# Mutating a minibinder against mitochondrial 2-methoxy-6-polyprenyl-1,4-benzoquinol methylase

The target is 2-methoxy-6-polyprenyl-1,4-benzoquinol methylase, mitochondrial.

Target sequence: MSRRQFRADDPERRTWQDPEEIFGMIGLGPGMVFGDMGCGDGYFALPAARKVGNRRRVYAVDIDADAIARLCQQAEREGLKNIVARSGEAEIAVPCEGCADLVFFGITLHDFCDPGQVIRNARITLKPSGHLADLDWMDQPMEFGPPLQKRFSIEKARRMIESGGFGILSVRDAGPYHYLILGGRS

Starting binder: SEEEELNKAFNELVEMLFEIVDEINEEYEGKVEIDGVIIRNDEPGLYRIALITTKGHKLKIEVEFSLDNADEVREELEEKIREFAEEHEDED

Structure prediction before any mutation:
Amino acid sequence: MSRRQFRADDPERRTWQDPEEIFGMIGLGPGMVFGDMGCGDGYFALPAARKVGNRRRVYAVDIDADAIARLCQQAEREGLKNIVARSGEAEIAVPCEGCADLVFFGITLHDFCDPGQVIRNARITLKPSGHLADLDWMDQPMEFGPPLQKRFSIEKARRMIESGGFGILSVRDAGPYHYLILGGRS
Amino acid sequence: SEEEELNKAFNELVEMLFEIVDEINEEYEGKVEIDGVIIRNDEPGLYRIALITTKGHKLKIEVEFSLDNADEVREELEEKIREFAEEHEDED
């Protein structure tokens, strides 16, 4: 049987991946600065902007300029007021230095050409007390998601995160299909 | 490097814009408040900015920015944002 493919605009996505549940797991709340690296058209960035409040910023980076345009258009339509969006490679783009409470990879770390560099850029972006959060596909056979060979094992992701200058704070299941790794600057 | 300069320019524009918005909000306190700032940088050196008041009034600005023209862009942004605030002060 063919595996069901993931689509970012799946209308049922919130039933198995609720941004508010993820935000609770990573500790995102009012007054924080949030970075969404590989943000697409804002599945996490848009609700994050609502959650942190208009006096704080959500930085959003994606290589797809059309996705960035759609993200910004949707933010305007929803009255979301605190988005700084940039099209570019996450290996190159550093949203700020030492400004973010959280930097988030929402089902994207496995897709970057140089994930190690993206993790090092996240470290530059984060406050000393800040955290990295990596949400990605479990590395076991599943009826849904990318082919197994395109995924990162938890152990591979942990090693890359540690090599980027983070200590692992937790590794948890995030819904039926994903893991969530939380790392602190070391 | 050229990448470091692009990051620096991006960061400088973002901080400059928020500084200007904070100054205007303080100057026009009780009359108008800009509580929405959306910045889109999807072409090198080109920034599309949307400023939104608490009453839903919007100002859209498109600027080319580099470290070489920062003073000129600051003046342009200050002028446009101040005019926007004055245009909408005391509106409901």

Every structure and outcome we discuss is a model's prediction, and none comes from an experiment.

## Step 1: N11R+D35L+K60N

With N11R+D35L+K60N, computed binding goes down relative to the starting design, our reference. On the binder's first helix, Arg11 reaches further than asparagine, gaining a hydrogen bond to the target's Val94 backbone and a salt bridge to its Glu97. But Leu35 and Asn60, in the binder's sheet, give up salt bridges to target Lys81 and Glu76. Those losses probably outweigh the gain, and we keep the reference.

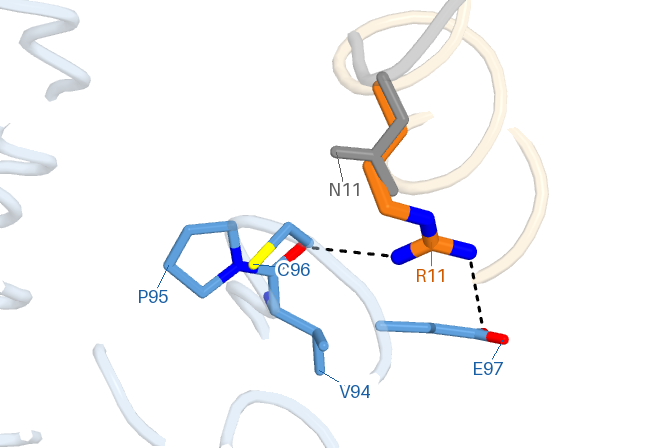
N11R beside target Val94, Pro95, Cys96 and Glu97, with the old side chain gray, the new one orange and target residues blue. Only one of the repeated predictions is pictured each time, with dashes for its possible hydrogen bonds; only those that persist from model to model count as bonds in the text.

## Step 2: G36D+R40M

G36D+R40M is predicted to be severely damaging and is dropped. In the binder's first strand, Gly36 grazes target Lys81, while Arg40 lies against target Ala69 and Cys72. The variant has no reliable pose, so we cannot tell whether the added carboxylate or the lost arginine matters more.

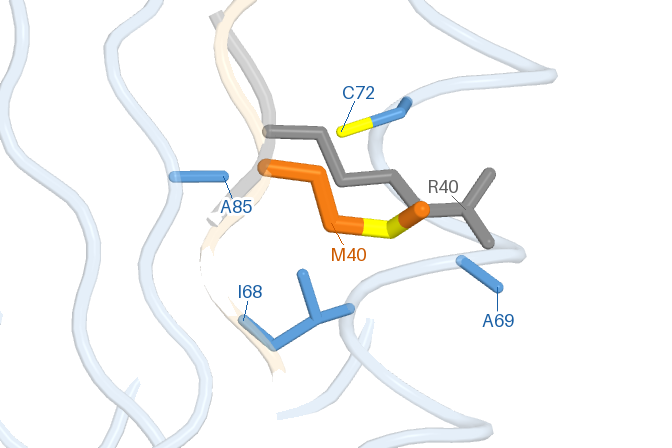
R40M with target Ile68, Ala69, Cys72 and Ala85.

## Step 3: L6E+F10Y

L6E+F10Y is predicted to be tolerated, with no real gain, so the reference stays. Binder position 6 only brushes target Arg86 either way. Tyr10 covers target Val84, Arg86 and Pro95 just as phenylalanine does, which suggests room for a hydroxyl on this ring.

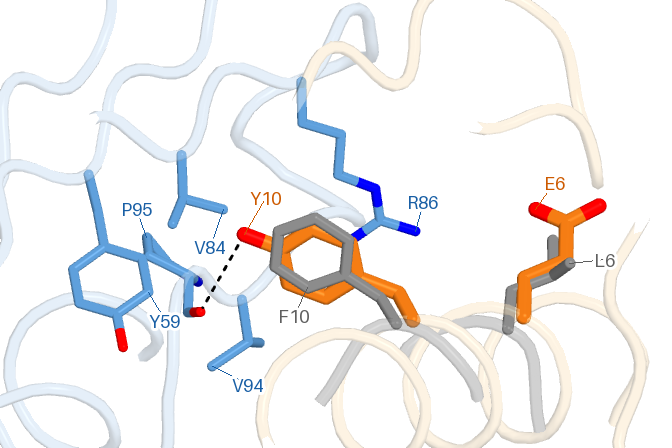
F10Y and L6E near target Tyr59, Val84, Arg86, Val94 and Pro95.

## Step 4: F10I+E15K+I39Q

Under F10I+E15K+I39Q, the modelled interface deteriorates sharply, and no dependable pose remains. The binder loses its ring at position 10, reverses the charge that pairs with target Arg57, and puts a polar group where Ile39 meets target Val84. Any of these could be responsible.

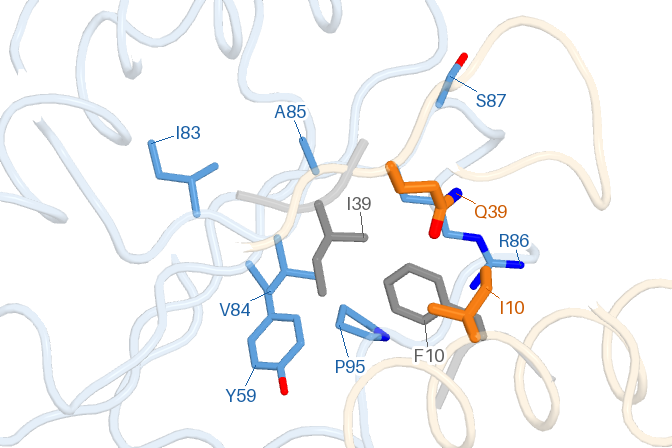
I39Q and F10I laid onto the earlier design's pose, near target Val84, Ala85, Arg86 and Pro95.

## Step 5: N7Q+F10L+K60E

Computed binding goes down steeply with N7Q+F10L+K60E. The binder's Asn7 hydrogen-bonds to target Arg86 and the backbone of Ile92 and Val94; the longer glutamine merely rests against Val94. Binder Leu10 hardly reaches target Val84, and Glu60 faces target Glu76 with a like charge. Binder Lys58 takes over that salt bridge, evidently without making up the loss.

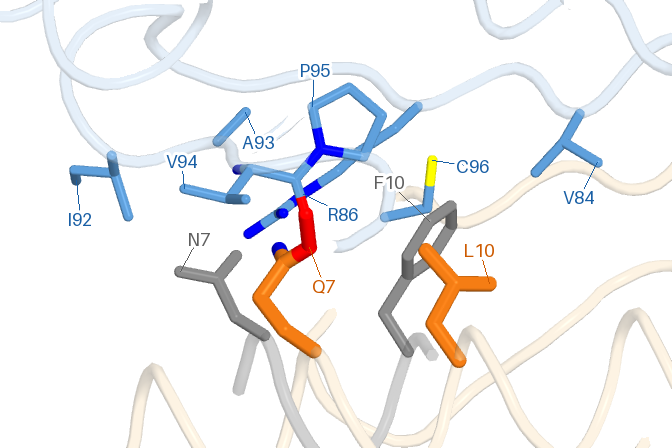
N7Q and F10L beside target Val84, Arg86 and the loop from Ile92 to Cys96.

## Step 6: L17S+E43R

With L17S+E43R, the modelled interface improves, and this design becomes the reference. Neither position, one in the binder's first helix and one in its first strand, holds a lasting target contact before or after. Elsewhere, binder Asn11 gains hydrogen bonds to target Arg86 and the Val94 backbone, while other contacts slip, including binder Phe10 against target Pro95. The effect may be indirect; the contacts do not explain it.

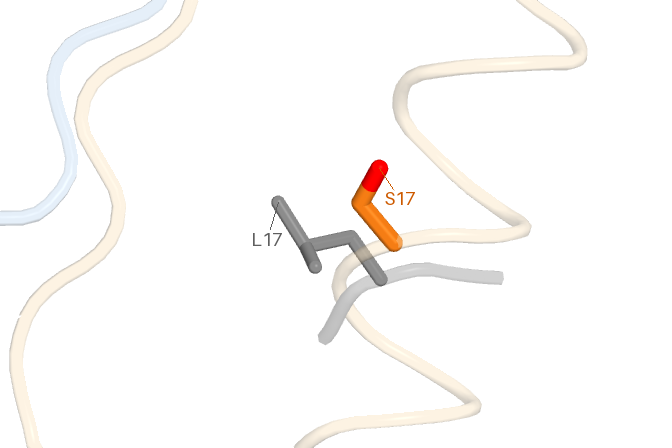
L17S, with no target residue close enough to be drawn.

## Step 7: F18Q+K58R+K60Q

Against the new reference, F18Q+K58R+K60Q is predicted to be highly damaging. The binder's Phe18 normally lies on target Arg57 and Val84, and its Lys60 pairs with target Glu76. Glutamine supplies neither a ring nor a charge, a likelier problem than the conservative change at 58, though without a credible pose we can only infer that.

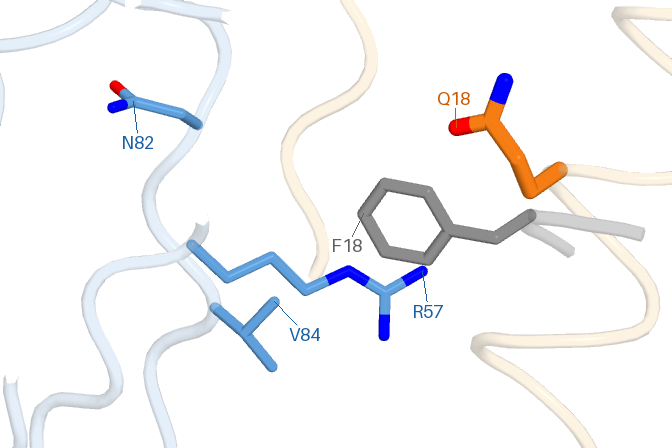
F18Q with target Arg57, Asn82 and Val84.

## Step 8: F10M+R40E

F10M+R40E makes computed binding go down a long way. The binder's Met10 keeps target Arg86 but lets go of Val84 and Ala85. Its Glu40 still meets target Ile68 and Cys72, but misses Ala69 and Ala85. Arginine's long aliphatic stem may cover this nonpolar patch better than a shorter acid can.

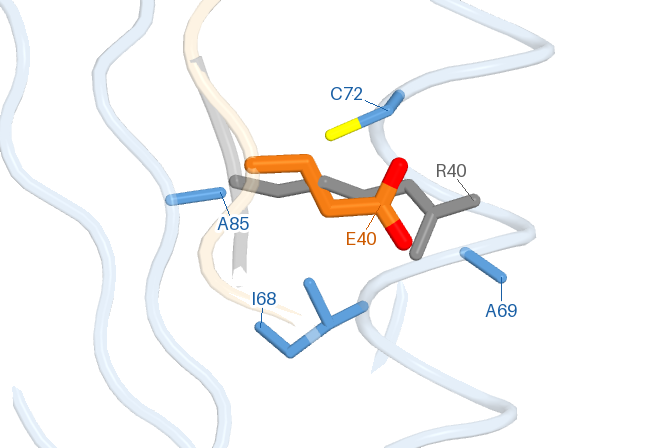
R40E facing target Ile68, Ala69, Cys72 and Ala85.

## Step 9: E3D+F10W+K58R

Computed binding holds level with E3D+F10W+K58R, and the reference is unchanged. The binder's Trp10 preserves the packing on target Val84, Ala85 and Arg86, so a larger aromatic seems to fit. Binder Asp3 avoids a close approach to the target's acidic Glu89, and binder Arg58 hydrogen-bonds to the target's Glu76 backbone. Meanwhile, binder Asn11 loses its hydrogen bonds.

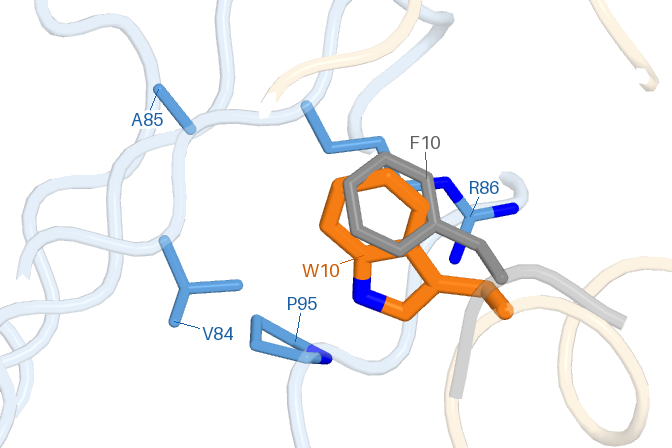
F10W against target Val84, Ala85, Arg86 and Pro95.

## Step 10: E3Q+F10M

The modelled interface deteriorates with E3Q+F10M. Binder Gln3 stays on target Ile92 and removes the like charge near Glu89, which looks harmless. Binder Met10, however, again abandons target Val84 and Ala85. A flexible chain is probably a poor substitute for a flat ring here.

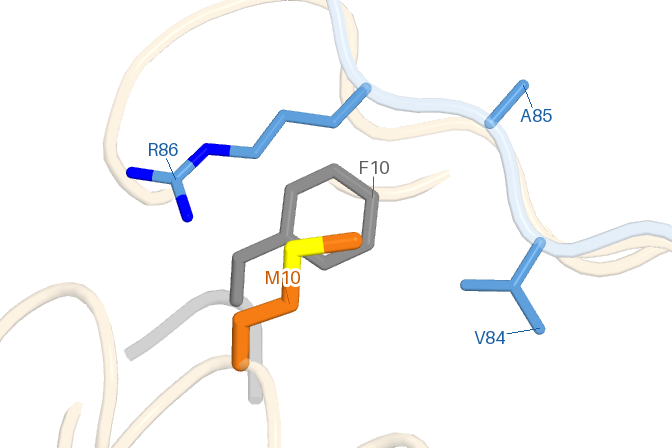
F10M beside target Val84, Ala85 and Arg86.

## Step 11: N7F+I39P+A50L

N7F+I39P+A50L is predicted to be very damaging, leaving no trustworthy pose. Phenylalanine cannot make the binder Asn7 side chain's hydrogen bonds. Binder Ile39 pairs its backbone with target Ile83 and Ala85, and proline lacks the amide hydrogen such pairing needs. Binder Leu50 also adds bulk near target Glu76, so we have several suspects.

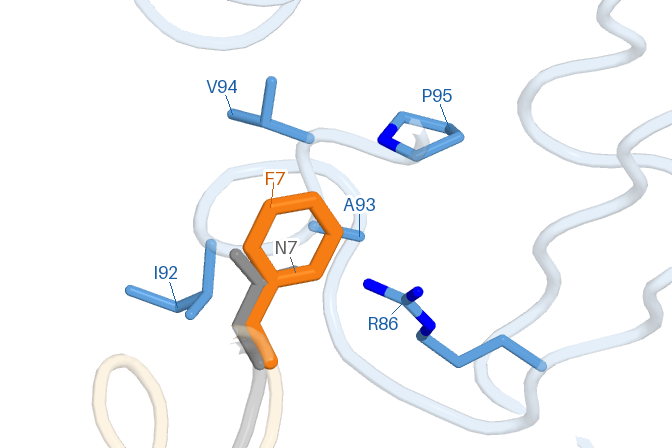
N7F laid onto the earlier design's pose, near target Arg86 and the loop from Ile92 to Pro95.

## Step 12: E15K+F18W+K58L

For E15K+F18W+K58L, computed binding goes down heavily, and the model cannot place the binder with confidence. Binder position 58 only skims target Glu76, but 15 and 18 both contact target Arg57. Lysine may repel that arginine, so we cannot judge the larger ring separately.

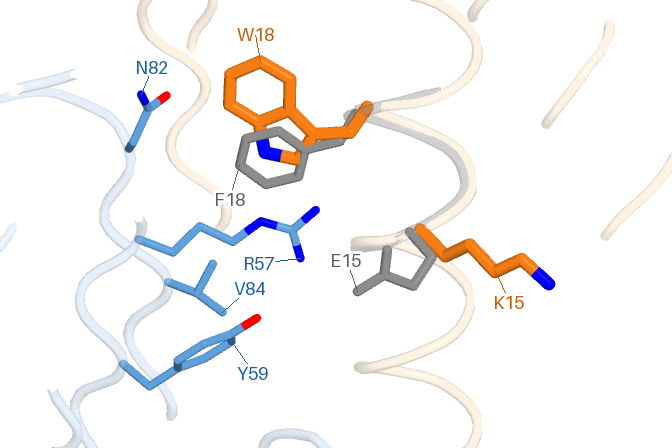
F18W and E15K laid onto the earlier design's pose, with target Arg57, Tyr59, Asn82 and Val84.

## Step 13: E15K+K60Q

E15K+K60Q causes the modelled interface to deteriorate badly. Here we do have a pose: binder Lys15 makes no stable contact, and binder Gln60 scarcely meets target Glu76. The salt bridges to target Arg57 and Glu76 are both gone, suggesting that at least one is important.

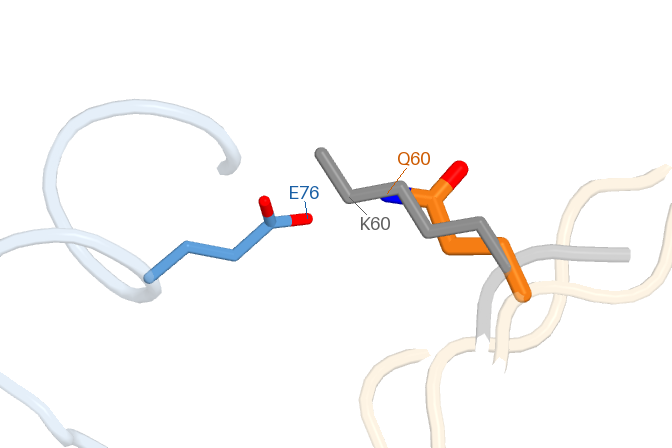
K60Q next to target Glu76.

## Step 14: E15A+F18R+V37L

The prediction for E15A+F18R+V37L is strongly damaging, with no convincing pose. The binder loses the acid that pairs with target Arg57 and gains a positive charge beside it, plausibly a poor combination. Leucine might also disturb binder position 37, whose backbone pairs with target Asn82 and Ile83.

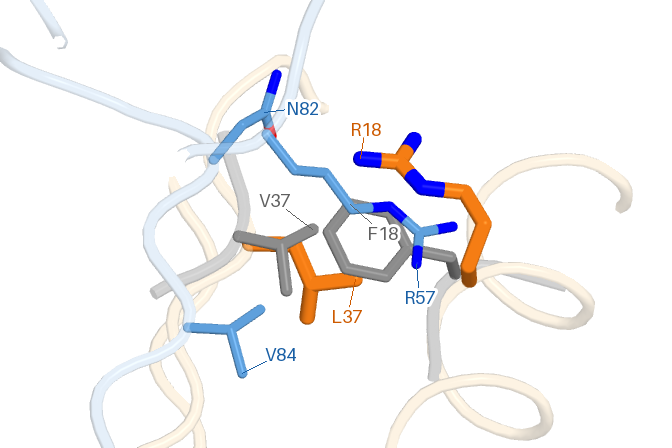
V37L and F18R laid onto the earlier design's pose, near target Arg57, Asn82 and Val84.

## Step 15: N7Q+F10M+D35Q

With N7Q+F10M+D35Q, computed binding goes down markedly. This time binder Gln7 keeps hydrogen bonds to target Arg86 and the Val94 backbone, so glutamine can reach these partners. The likelier costs are binder Met10, now only loosely touching the target strand, and binder Gln35, which forfeits the salt bridge to target Lys81.

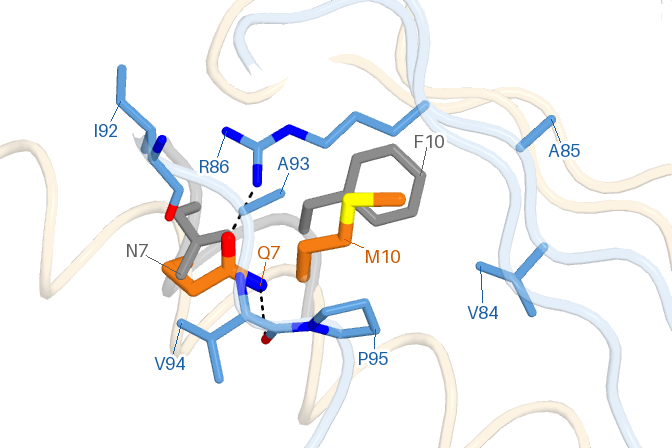
N7Q and F10M with target Val84 to Arg86 and Ile92 to Pro95.

## Step 16: E15L+A50H

The modelled interface deteriorates greatly under E15L+A50H. Binder Leu15 has no charge to offer target Arg57. His50, in the binder's second strand, gains a hydrogen bond to target Glu76, but binder Lys60 loses its salt bridge to that same residue. The new bond may simply displace a more useful one.

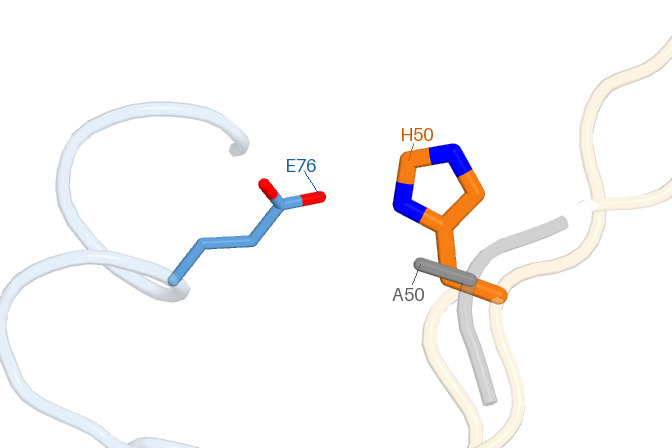
A50H beside target Glu76.

## Step 17: E15K+N41S

E15K+N41S is predicted to be seriously damaging. Binder Ser41 exchanges asparagine's contacts with target Ser87 for backbone pairing with Ala85 and Ser87 and packing on Arg86, so the strand remains engaged. Binder Lys15 again loses target Arg57, making it the stronger suspect.

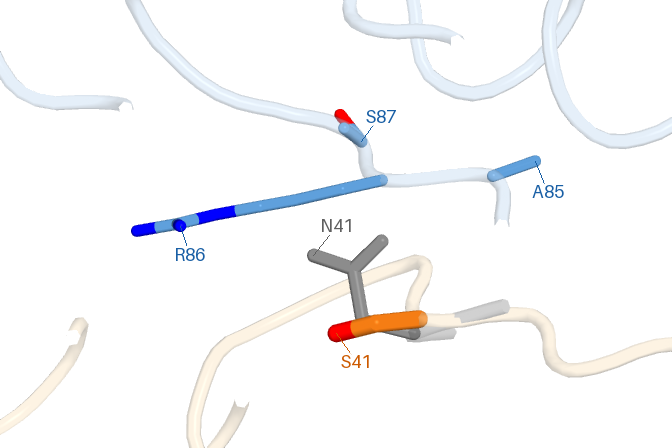
N41S along target Ala85, Arg86 and Ser87.

## Step 18: E3P+G36S+I52M

Computed binding goes up with E3P+G36S+I52M, which becomes the reference. Binder Pro3 removes the negative charge near target Glu89, although it now only grazes Ile92. Binder Ser36 adds a hydrogen bond to the target's Leu80 backbone, and Met52 packs on target Gly79 where isoleucine met Lys81. Binder Asn7 also engages the target's Ile92 loop more fully, while Asn11 loses its bonds. Relieving the charge brought no net gain in steps 9 and 10, so the new contacts at Gly79 and Leu80 may matter more, but no mutation is tested alone.

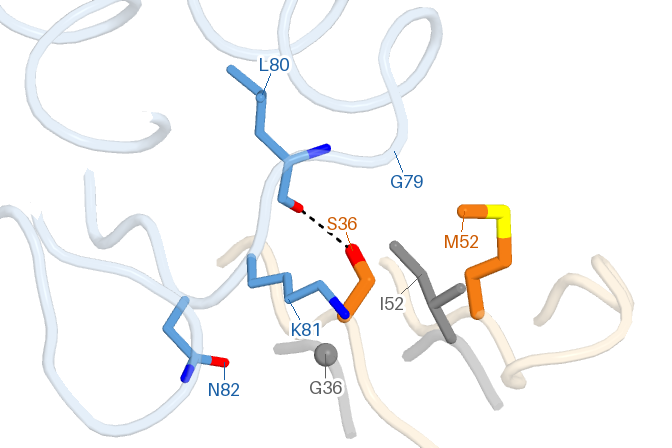
G36S and I52M beside target Gly79, Leu80, Lys81 and Asn82.

## The resulting design and what the target wants

The best design carries E3P+L17S+G36S+E43R+I52M, from steps 6 and 18. Its computed binding is far above that of the start, and its interface is predicted with confidence.

Final binder: SEPEELNKAFNELVEMSFEIVDEINEEYEGKVEIDSVIIRNDRPGLYRIALMTTKGHKLKIEVEFSLDNADEVREELEEKIREFAEEHEDED

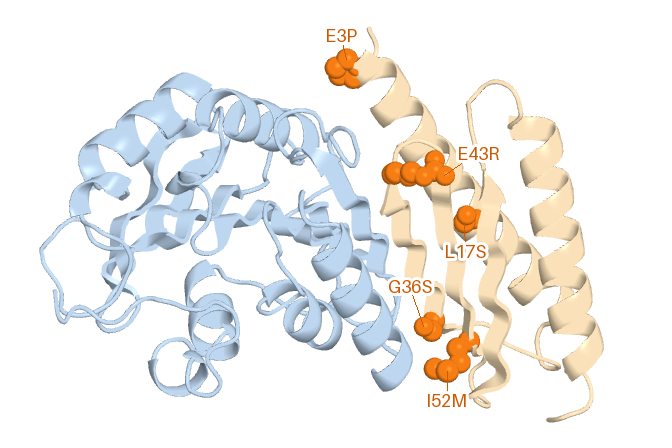
The whole final complex, with the target pale blue, the binder pale orange and the side chains that differ from the start as orange spheres.

Because mutations always come in groups, our advice rests on patterns. The predictions favor a binder strand whose residues 37, 39 and 41 pair backbones with the target from Asn82 to Ser87. Along that strand they favor nonpolar Val37, Ile38 and Ile39, with the long Arg40 over target Ala69 and Cys72.

On the binder's helix, they favor an aromatic at 10 against target Val84 and Arg86: phenylalanine, tyrosine or tryptophan. They also favor Asn7 bonding to target Arg86 and the Val94 loop, and Phe18 on target Arg57 and Val84.

Three predicted salt bridges flank this core: binder Glu15 to target Arg57, binder Asp35 to target Lys81, and binder Lys60 to target Glu76. Every variant that replaces one of these binder residues fares worse. Binder Ser36 and Met52 appear to suit the target loop at Gly79 and Leu80.

The predictions argue against neutralizing or reversing those charges, an aliphatic side chain at binder position 10, proline in the pairing strand, and bulk at binder position 50 that could compete with Lys60.